Q: The target is a MarR family transcriptional regulator from Bacillaceae: MDNIKSKDILHLYNQKYRYFNKEMNQRLRKYDLYASQWAILYCLDQSGPLTQTDIWKYLNIEAPTVTRTLSRLEKNGWVERLPGEDKREKMIYLTEEAKKELPNVKITMKQFDDDMLQQLDQNERKLLYQLLSKLTSEV

The starting binder is an antibody Fv, with each chain numbered sequentially and marked H: for heavy or L: for light, while target residues carry no prefix: VH: QITLKESGPTLVKPTQTLTLTCTFSGFSLDADFMAVSWIRQPPGKALEWLASIDDIDYKQNNPSLKSRLTVTKDTSKNQVVLTMTNMDPVDTATYYCARTQDEDEDSRYFDIWGQGTLVTVSS VL: DIQMTQSPSSLSTSVGDRVTITCRASQDINDDLAWYQQKPGKAPKLLIYAADDLESGVASRFSGSGSGTDFTFTISSLQPEDVATYFCQQYKELPLTFGQGTKLEIK

Backbone model:
Amino acid sequence: MDNIKSKDILHLYNQKYRYFNKEMNQRLRKYDLYASQWAILYCLDQSGPLTQTDIWKYLNIEAPTVTRTLSRLEKNGWVERLPGEDKREKMIYLTEEAKKELPNVKITMKQFDDDMLQQLDQNERKLLYQLLSKLTSEV
Amino acid sequence: QITLKESGPTLVKPTQTLTLTCTFSGFSLDADFMAVSWIRQPPGKALEWLASIDDIDYKQNNPSLKSRLTVTKDTSKNQVVLTMTNMDPVDTATYYCARTQDEDEDSRYFDIWGQGTLVTVSS
Amino acid sequence: DIQMTQSPSSLSTSVGDRVTITCRASQDINDDLAWYQQKPGKAPKLLIYAADDLESGVASRFSGSGSGTDFTFTISSLQPEDVATYFCQQYKELPLTFGQGTKLEIK
């Protein structure tokens, strides 16, 4: 481990990301949800109603991908699109059914978070957060 | 048990339009990320992906053929239909429909295939 | 378009032998590669996805490895029922593209 190359770091990150998504999907299955859908639902739960543009900017995901994911969430009764205070834009709202189910999903996802980080102590978690924050966001 | 079956004409004349139907059972195209694709295999040649359609009616076509291809679905009948215009003898191939489940936009491989139908284009 | 080149085009070997087939992509596809088995007159069967993940119900003698541009498919001990054509498929980007295939026979 004396000479860790940039490609090795990014490869390991991609492998971990893939593993986390697989684990997340397994736990979300009982809610008929997927990791990509949960990312949007969590965003709405924390921030309240958002436009589609707010969502793809926040998640750093391409707009067409967000559009397709929202279409599936709407199809399955998790979100709805309604005019906001400015009636020129549509806002994405959690449905009343989604608000009733979200507490259960959040408990499941908290357990996922704890399981994924269980081998890191508080100092290591803080350091990991700091290191991830230093990664380039623009070139 | 999950099955897909291709049906349609086995002989088509040059310039005619081919219409193939994929009828499937054991899954619903309404399920999240479920997709059905069309792939063909000319005799002795590599497989060629043609088109796909998914649970939210998102369609993708092979760019080299996109002006000739139309894909549609009827979820209530468990059917996907491929239409290919202006057939030519080089389009002679076995045509397959196949299932994809693309949970993360990165899983575009085919887990269950139909048996295929040979379509010959000749005078 | 990403070109997929397989080698060898055909292979004849004995029951019990180790079989190795390679697939090269014309550009980096990470691990977005699948392997299929196709017996004469039959539909393709998915064996491996993500370069090295075995599909459910597939025998453990089949394996895959590689990333980037160079990929390997291995049968650890050839069985009579493994006579088929094997081919790879990339799914990094559209259009989805396939290798030409490797015909595997028993001596």

A: All structures and binding outcomes here are computed predictions, and none comes from a measurement.

Q: Tell me what H:F33Y does to affinity for the target.

A: It raises predicted affinity. In CDR-H1, the phenylalanine rests against the target's Y34 and R72. Tyrosine keeps both contacts and adds a hydrogen bond to S36, which plausibly explains the gain. H:E103 also settles against N25, and H:E105 against R68. This candidate becomes the reference, the best design so far and the base for further changes.

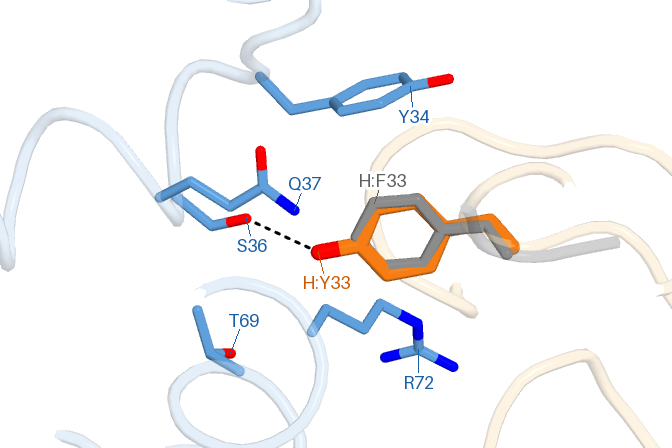
H:F33Y is shown with the old side chain in gray, the new one in orange, and target residues including Y34, S36 and R72 in blue. Only one of the repeated predictions is pictured each time, with dashes for its possible hydrogen bonds; the discussion ignores those that don't recur across predictions.

Q: Would the H:A31Y variant hurt the binder's grip on the target?

A: Yes, it is predicted to weaken binding greatly, so the reference stands. This CDR-H1 alanine only grazes K75, and with tyrosine no reliable bound arrangement emerges. The large ring may lack room there.

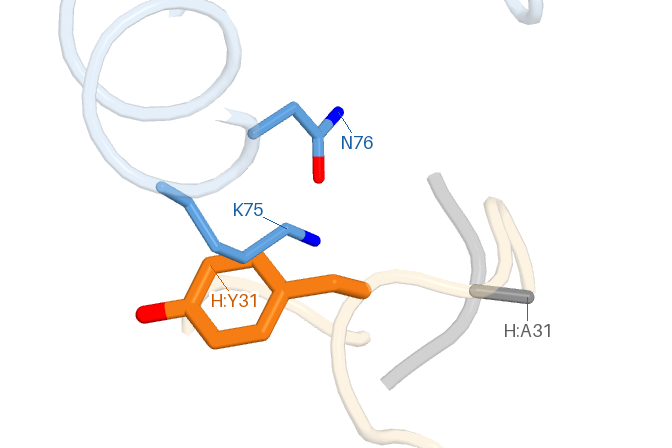
H:A31Y is overlaid on the reference pose beside target K75 and N76.

Q: Is the effect of H:D32W on affinity positive, negative, or null?

A: Strongly negative in the prediction, and the change is dropped. The CDR-H1 aspartate lies against Y34 and R72, hydrogen-bonds to Q37 and N76, and forms a salt bridge with K75. The tryptophan variant cannot be placed with confidence, probably because so bulky a ring fits this polar network poorly.

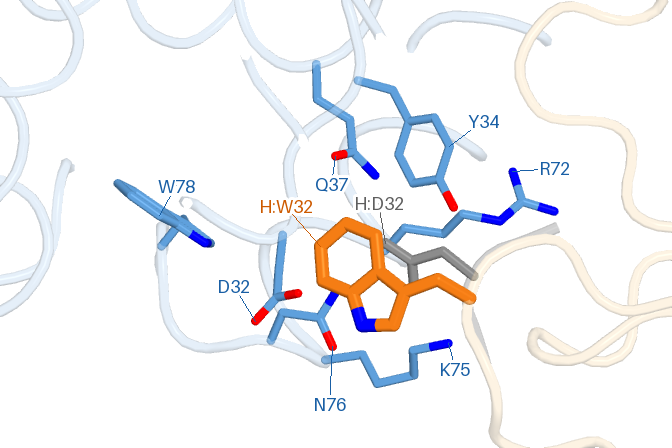
H:D32W is overlaid on the reference pose among target Y34, Q37, R72, K75 and N76.

Q: True or false: H:D102G makes the antibody a weaker binder of the target.

A: False, it is predicted to become stronger. This CDR-H3 aspartate has no lasting contact with the target, and glycine merely brushes Y34. Elsewhere, L:D53 gains a salt bridge to K22. The benefit therefore looks indirect, perhaps from a more flexible loop letting the binder seat differently. This candidate is the new reference.

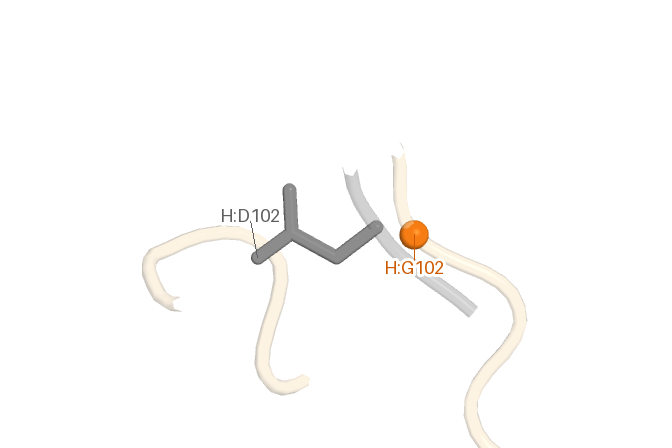
H:D102G is shown with no target residue near enough to draw.

Q: Tell me what H:D32N does to affinity.

A: It leaves predicted affinity about unchanged. Asparagine keeps the Y34 contact and the Q37 hydrogen bond but gives up R72, K75 and N76. It adds a hydrogen bond to the backbone of the target's own D32, while H:D55 gains a backbone hydrogen bond with K75. Gains and losses seem to cancel, and the reference keeps aspartate.

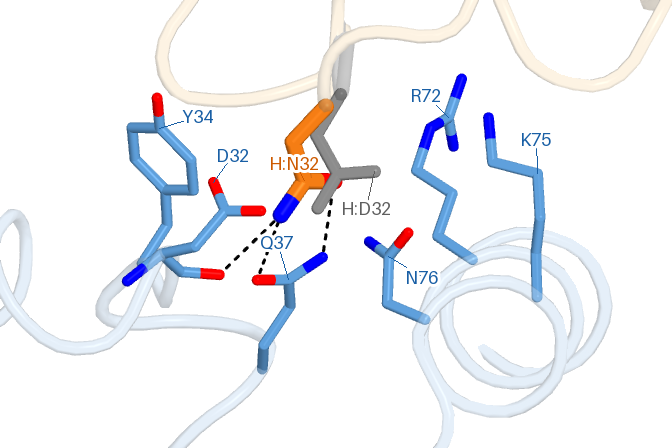
H:D32N is shown with target D32, Y34, Q37, R72, K75 and N76.

Q: Would H:Y33G hurt the binder's grip?

A: Yes, modelled binding is far weaker, so tyrosine stays. Glycine removes the ring that meets Y34 and R72 and the hydroxyl available to S36, and no dependable pose remains. In this reference, the interface appears to rely on that side chain.

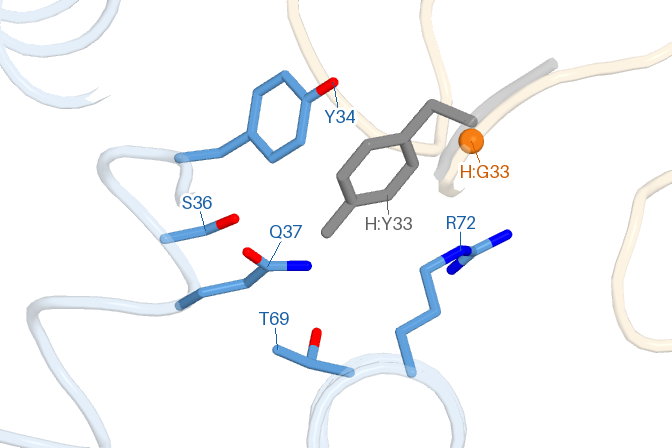
H:Y33G is overlaid on the reference pose near target Y34, S36 and R72.

Q: Is the effect of H:G102K positive, negative, or null?

A: Negative for predicted affinity, and glycine is retained. Both residues only skim Y34, so the contacts don't explain the loss. Lysine may restrict the loop, or its charge may sit badly near a site rich in arginine and lysine.

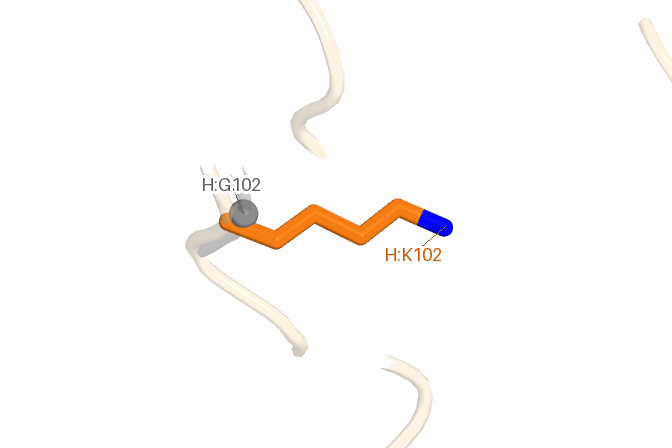
H:G102K is shown with no target residue in drawing range.

Q: True or false: H:D54Y makes it a weaker binder.

A: True, it is predicted to become much weaker, and the reference holds. The CDR-H2 aspartate forms a salt bridge with R72, whereas the tyrosine variant has no trustworthy placement. Trading that charge pair for a large neutral ring is the likely cost.

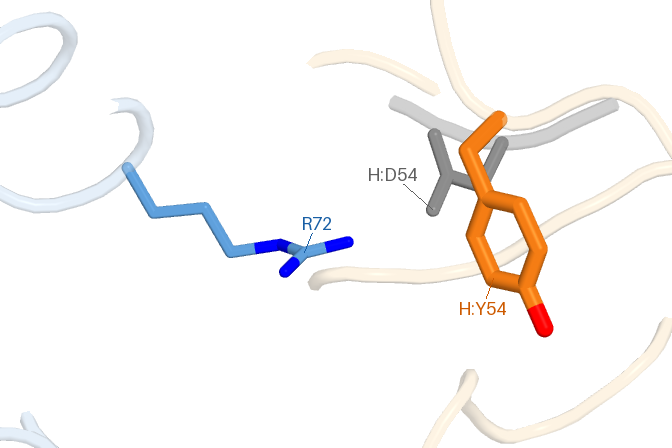
H:D54Y is overlaid on the reference pose next to target R72.

Q: Tell me what H:Y58D does to affinity.

A: It leaves computed affinity roughly where it is, so the change is not adopted. The CDR-H2 tyrosine leans on R68, and the shorter aspartate hardly reaches it. That suggests the ring's contact contributes little.

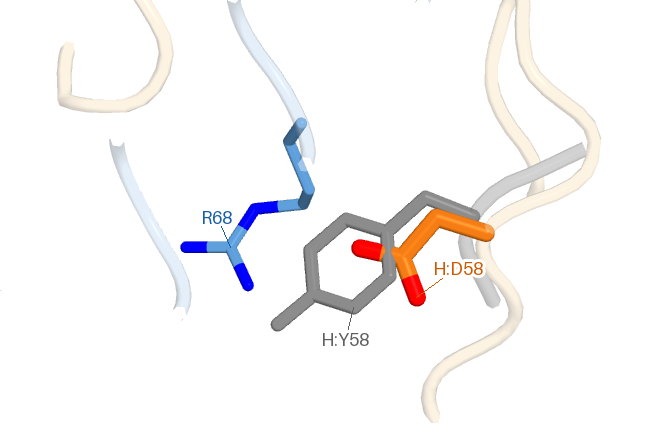
H:Y58D is shown beside target R68.

Q: Would H:D32N+H:Y33G+H:Y58D hurt the binder's grip?

A: No, it is predicted to improve it, and this candidate becomes the reference. H:N32 lacks the aspartate's R72 contact and K75 salt bridge, but still meets Y34 and hydrogen-bonds to Q37 and N76. It also adds backbone hydrogen bonds with the target's D32 and Y34. H:G33 only grazes Y34 and R72, as H:D58 does R68.

In CDR-H3, H:D104 gains hydrogen bonds to N21 and N25, and H:E103 exchanges its earlier N25 contacts for a backbone hydrogen bond. Meanwhile, H:D55 loses its salt bridge to K75.

Q: How does that square with the same changes made singly?

A: Alone, two are about neutral in the predictions and H:Y33G is very harmful, so the gain belongs to the combination. Removing the rings may let the loops settle into a different polar network, one that glycine alone doesn't support.

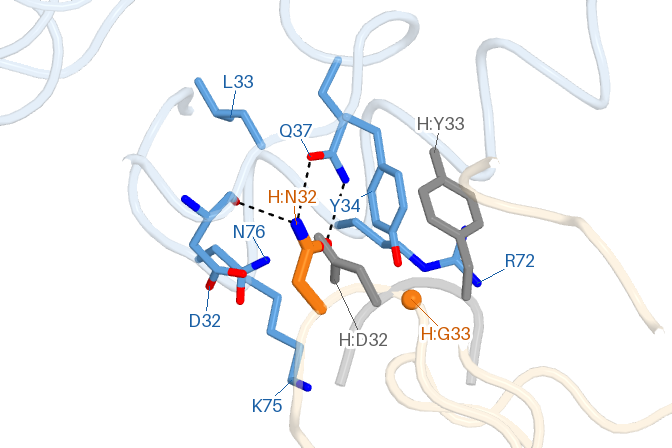
H:D32N and H:Y33G are shown with target D32, Y34, Q37, R72, K75 and N76.

Q: Is the effect of H:D30W+H:D55E+H:E103H positive, negative, or null?

A: Sharply negative for predicted affinity, leaving the reference in place. There, H:D30 holds K75 through a salt bridge and a backbone hydrogen bond, H:D55 pairs with R72, and H:E103 meets K22 and N25. The candidate yields no convincing complex. Losing acids near lysines could matter, as could the added bulk, but no single change can be blamed.

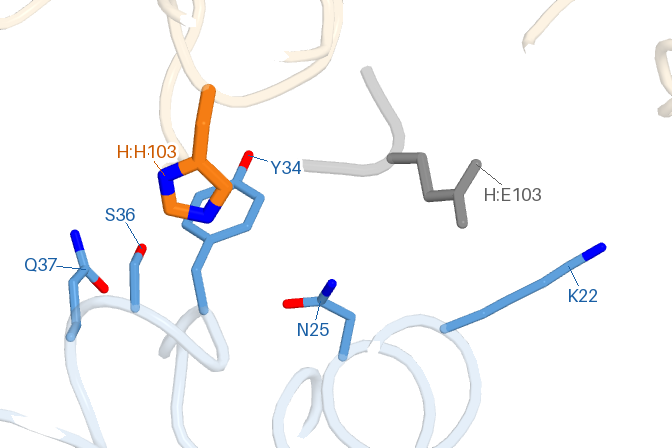
H:E103H is overlaid on the reference pose near target K22, N25 and Y34.

Q: True or false: H:N32V+H:D55N+H:I56V makes it a weaker binder.

A: True, it is expected to be far weaker and is set aside. Its pose is too uncertain to read, so only the old contacts offer clues. Valine cannot make the side-chain hydrogen bonds of H:N32, asparagine lacks the charge H:D55 offers R72, and H:I56V shortens a side chain nestled against R68, S71 and R72. Any of these may contribute.

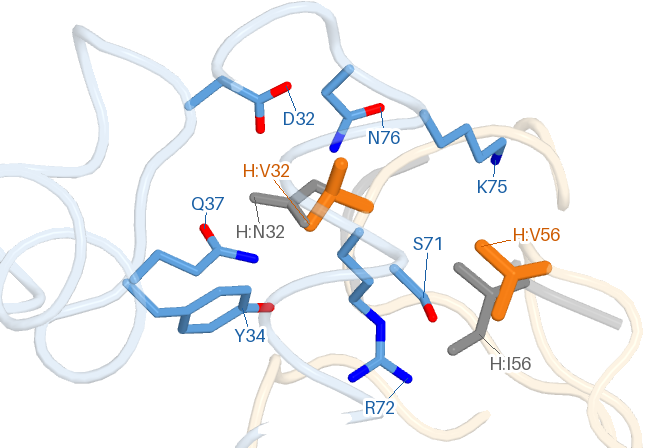
H:N32V and H:I56V are overlaid on the reference pose with target Y34, Q37, S71, R72 and N76.

Q: Tell me what H:G33Y+H:E105D+H:D106G does to affinity.

A: It lowers predicted affinity steeply, so none of these changes is kept. In the reference, H:E105 lies against Y34, hydrogen-bonds to S36, Q37 and T69, and pairs with R72, while H:D106 forms salt bridges with R68 and R72. Neither replacement keeps a stable contact.

The restored tyrosine does rest on Y34, Q37 and R72. H:D55 and H:I56 also pick up K75, and H:G102 bonds to Y34, but H:N32, H:E103 and H:D104 lose hydrogen bonds. Losing the acidic grip of CDR-H3 plausibly outweighs the gains, though the three effects cannot be separated.

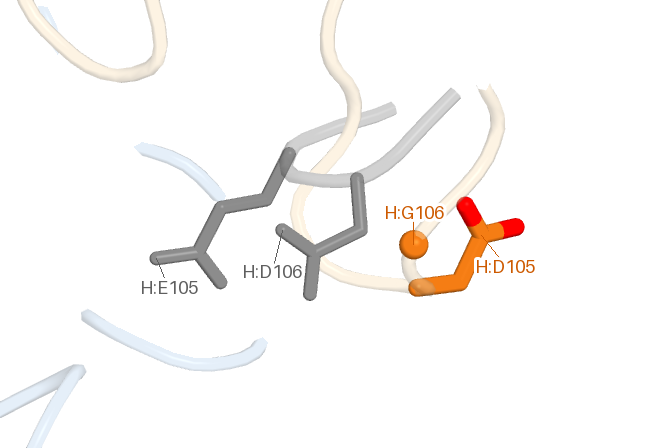
H:E105D and H:D106G are shown with the old binder overlaid on the new pose and no target residue near enough to draw.

Q: Would H:D30K+H:D54R+H:D104S hurt the binder's grip?

A: Yes, predicted binding falls a long way, and the reference is unchanged. The three aspartates engage K75, R72, and the N21 and N25 pair, respectively. With them replaced, the binder has no well-defined position. Two changes put positive charge where the target is already positive, so repulsion is plausible, and serine may be too short to reach both asparagines.

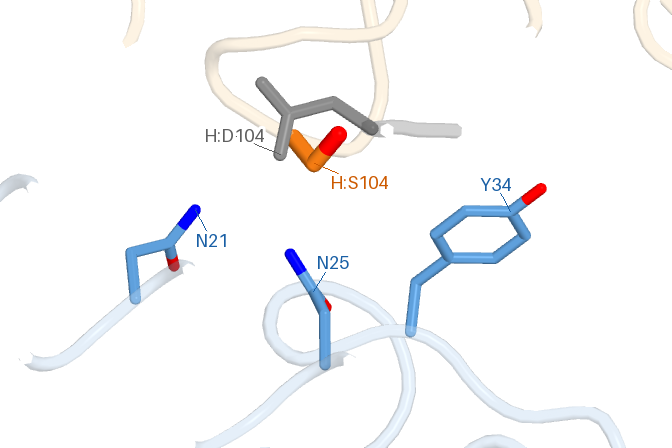
H:D104S is shown with target N21, N25 and Y34.

Q: Is the effect of H:N32H+H:D104W+L:A50G positive, negative, or null?

A: Heavily negative for modelled affinity, so the reference stays. The changes affect the hydrogen-bond network of H:N32, the bonds from H:D104 to N21 and N25, and a CDR-L2 alanine that has a backbone hydrogen bond with R18. No reliable pose results. The larger rings may crowd their polar sites and glycine may loosen its loop, but each one's share is unknown.

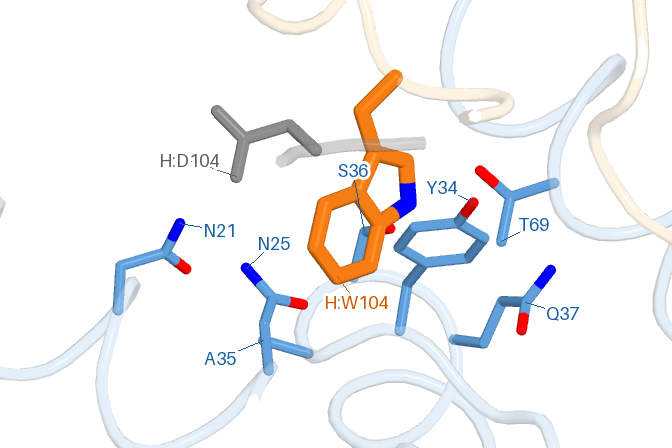
H:D104W is overlaid on the reference pose near target N21, N25, Y34, S36 and Q37.

Q: Which design ranks highest overall?

A: The one carrying H:D32N+H:F33G+H:Y58D+H:D102G relative to the start. It is predicted to bind far better than the starting design, with a confidently modelled interface: VH: QITLKESGPTLVKPTQTLTLTCTFSGFSLDANGMAVSWIRQPPGKALEWLASIDDIDDKQNNPSLKSRLTVTKDTSKNQVVLTMTNMDPVDTATYYCARTQGEDEDSRYFDIWGQGTLVTVSS VL: DIQMTQSPSSLSTSVGDRVTITCRASQDINDDLAWYQQKPGKAPKLLIYAADDLESGVASRFSGSGSGTDFTFTISSLQPEDVATYFCQQYKELPLTFGQGTKLEIK

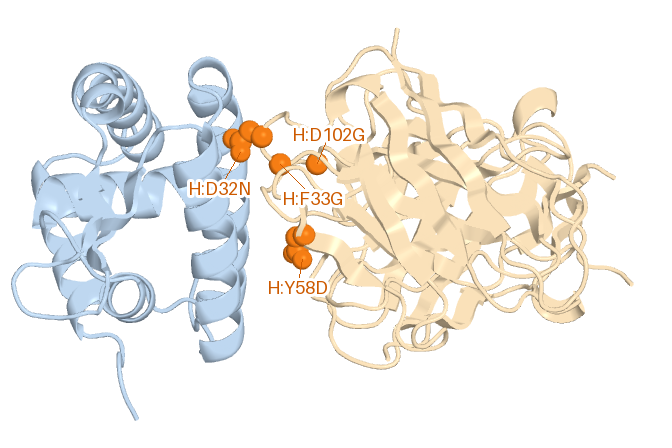
The whole final complex is shown with the target in pale blue, the binder in pale orange, and side chains that differ from the start as orange spheres.

Q: What does this target want from a binder?

A: The predictions favor acidic side chains facing its arginines and lysines. H:D54, H:D55, H:E105 and H:D106 surround R72, with H:D106 also reaching R68, and H:D30 pairs with K75. On the light chain, L:D31, L:D52 and L:D53 engage R18, and L:D53 reaches K22 as well.

They also favor hydrogen-bonding side chains at its polar patches: H:N32 at Q37 and N76, H:D104 at N21 and N25, and H:E105 at S36, Q37 and T69. H:I56 supplies packing along the helix bearing R68 and R72, and glycine does best of the residues tried at H:102.

They argue against large rings at H:31, H:32 and H:54. Removing or reversing the acids that contact the target also generally fares badly, although most of that evidence comes from combined changes. H:33 depends on its surroundings: tyrosine beats phenylalanine in the starting design, while glycine is favored only alongside H:N32 and H:D58, so those positions are best judged together.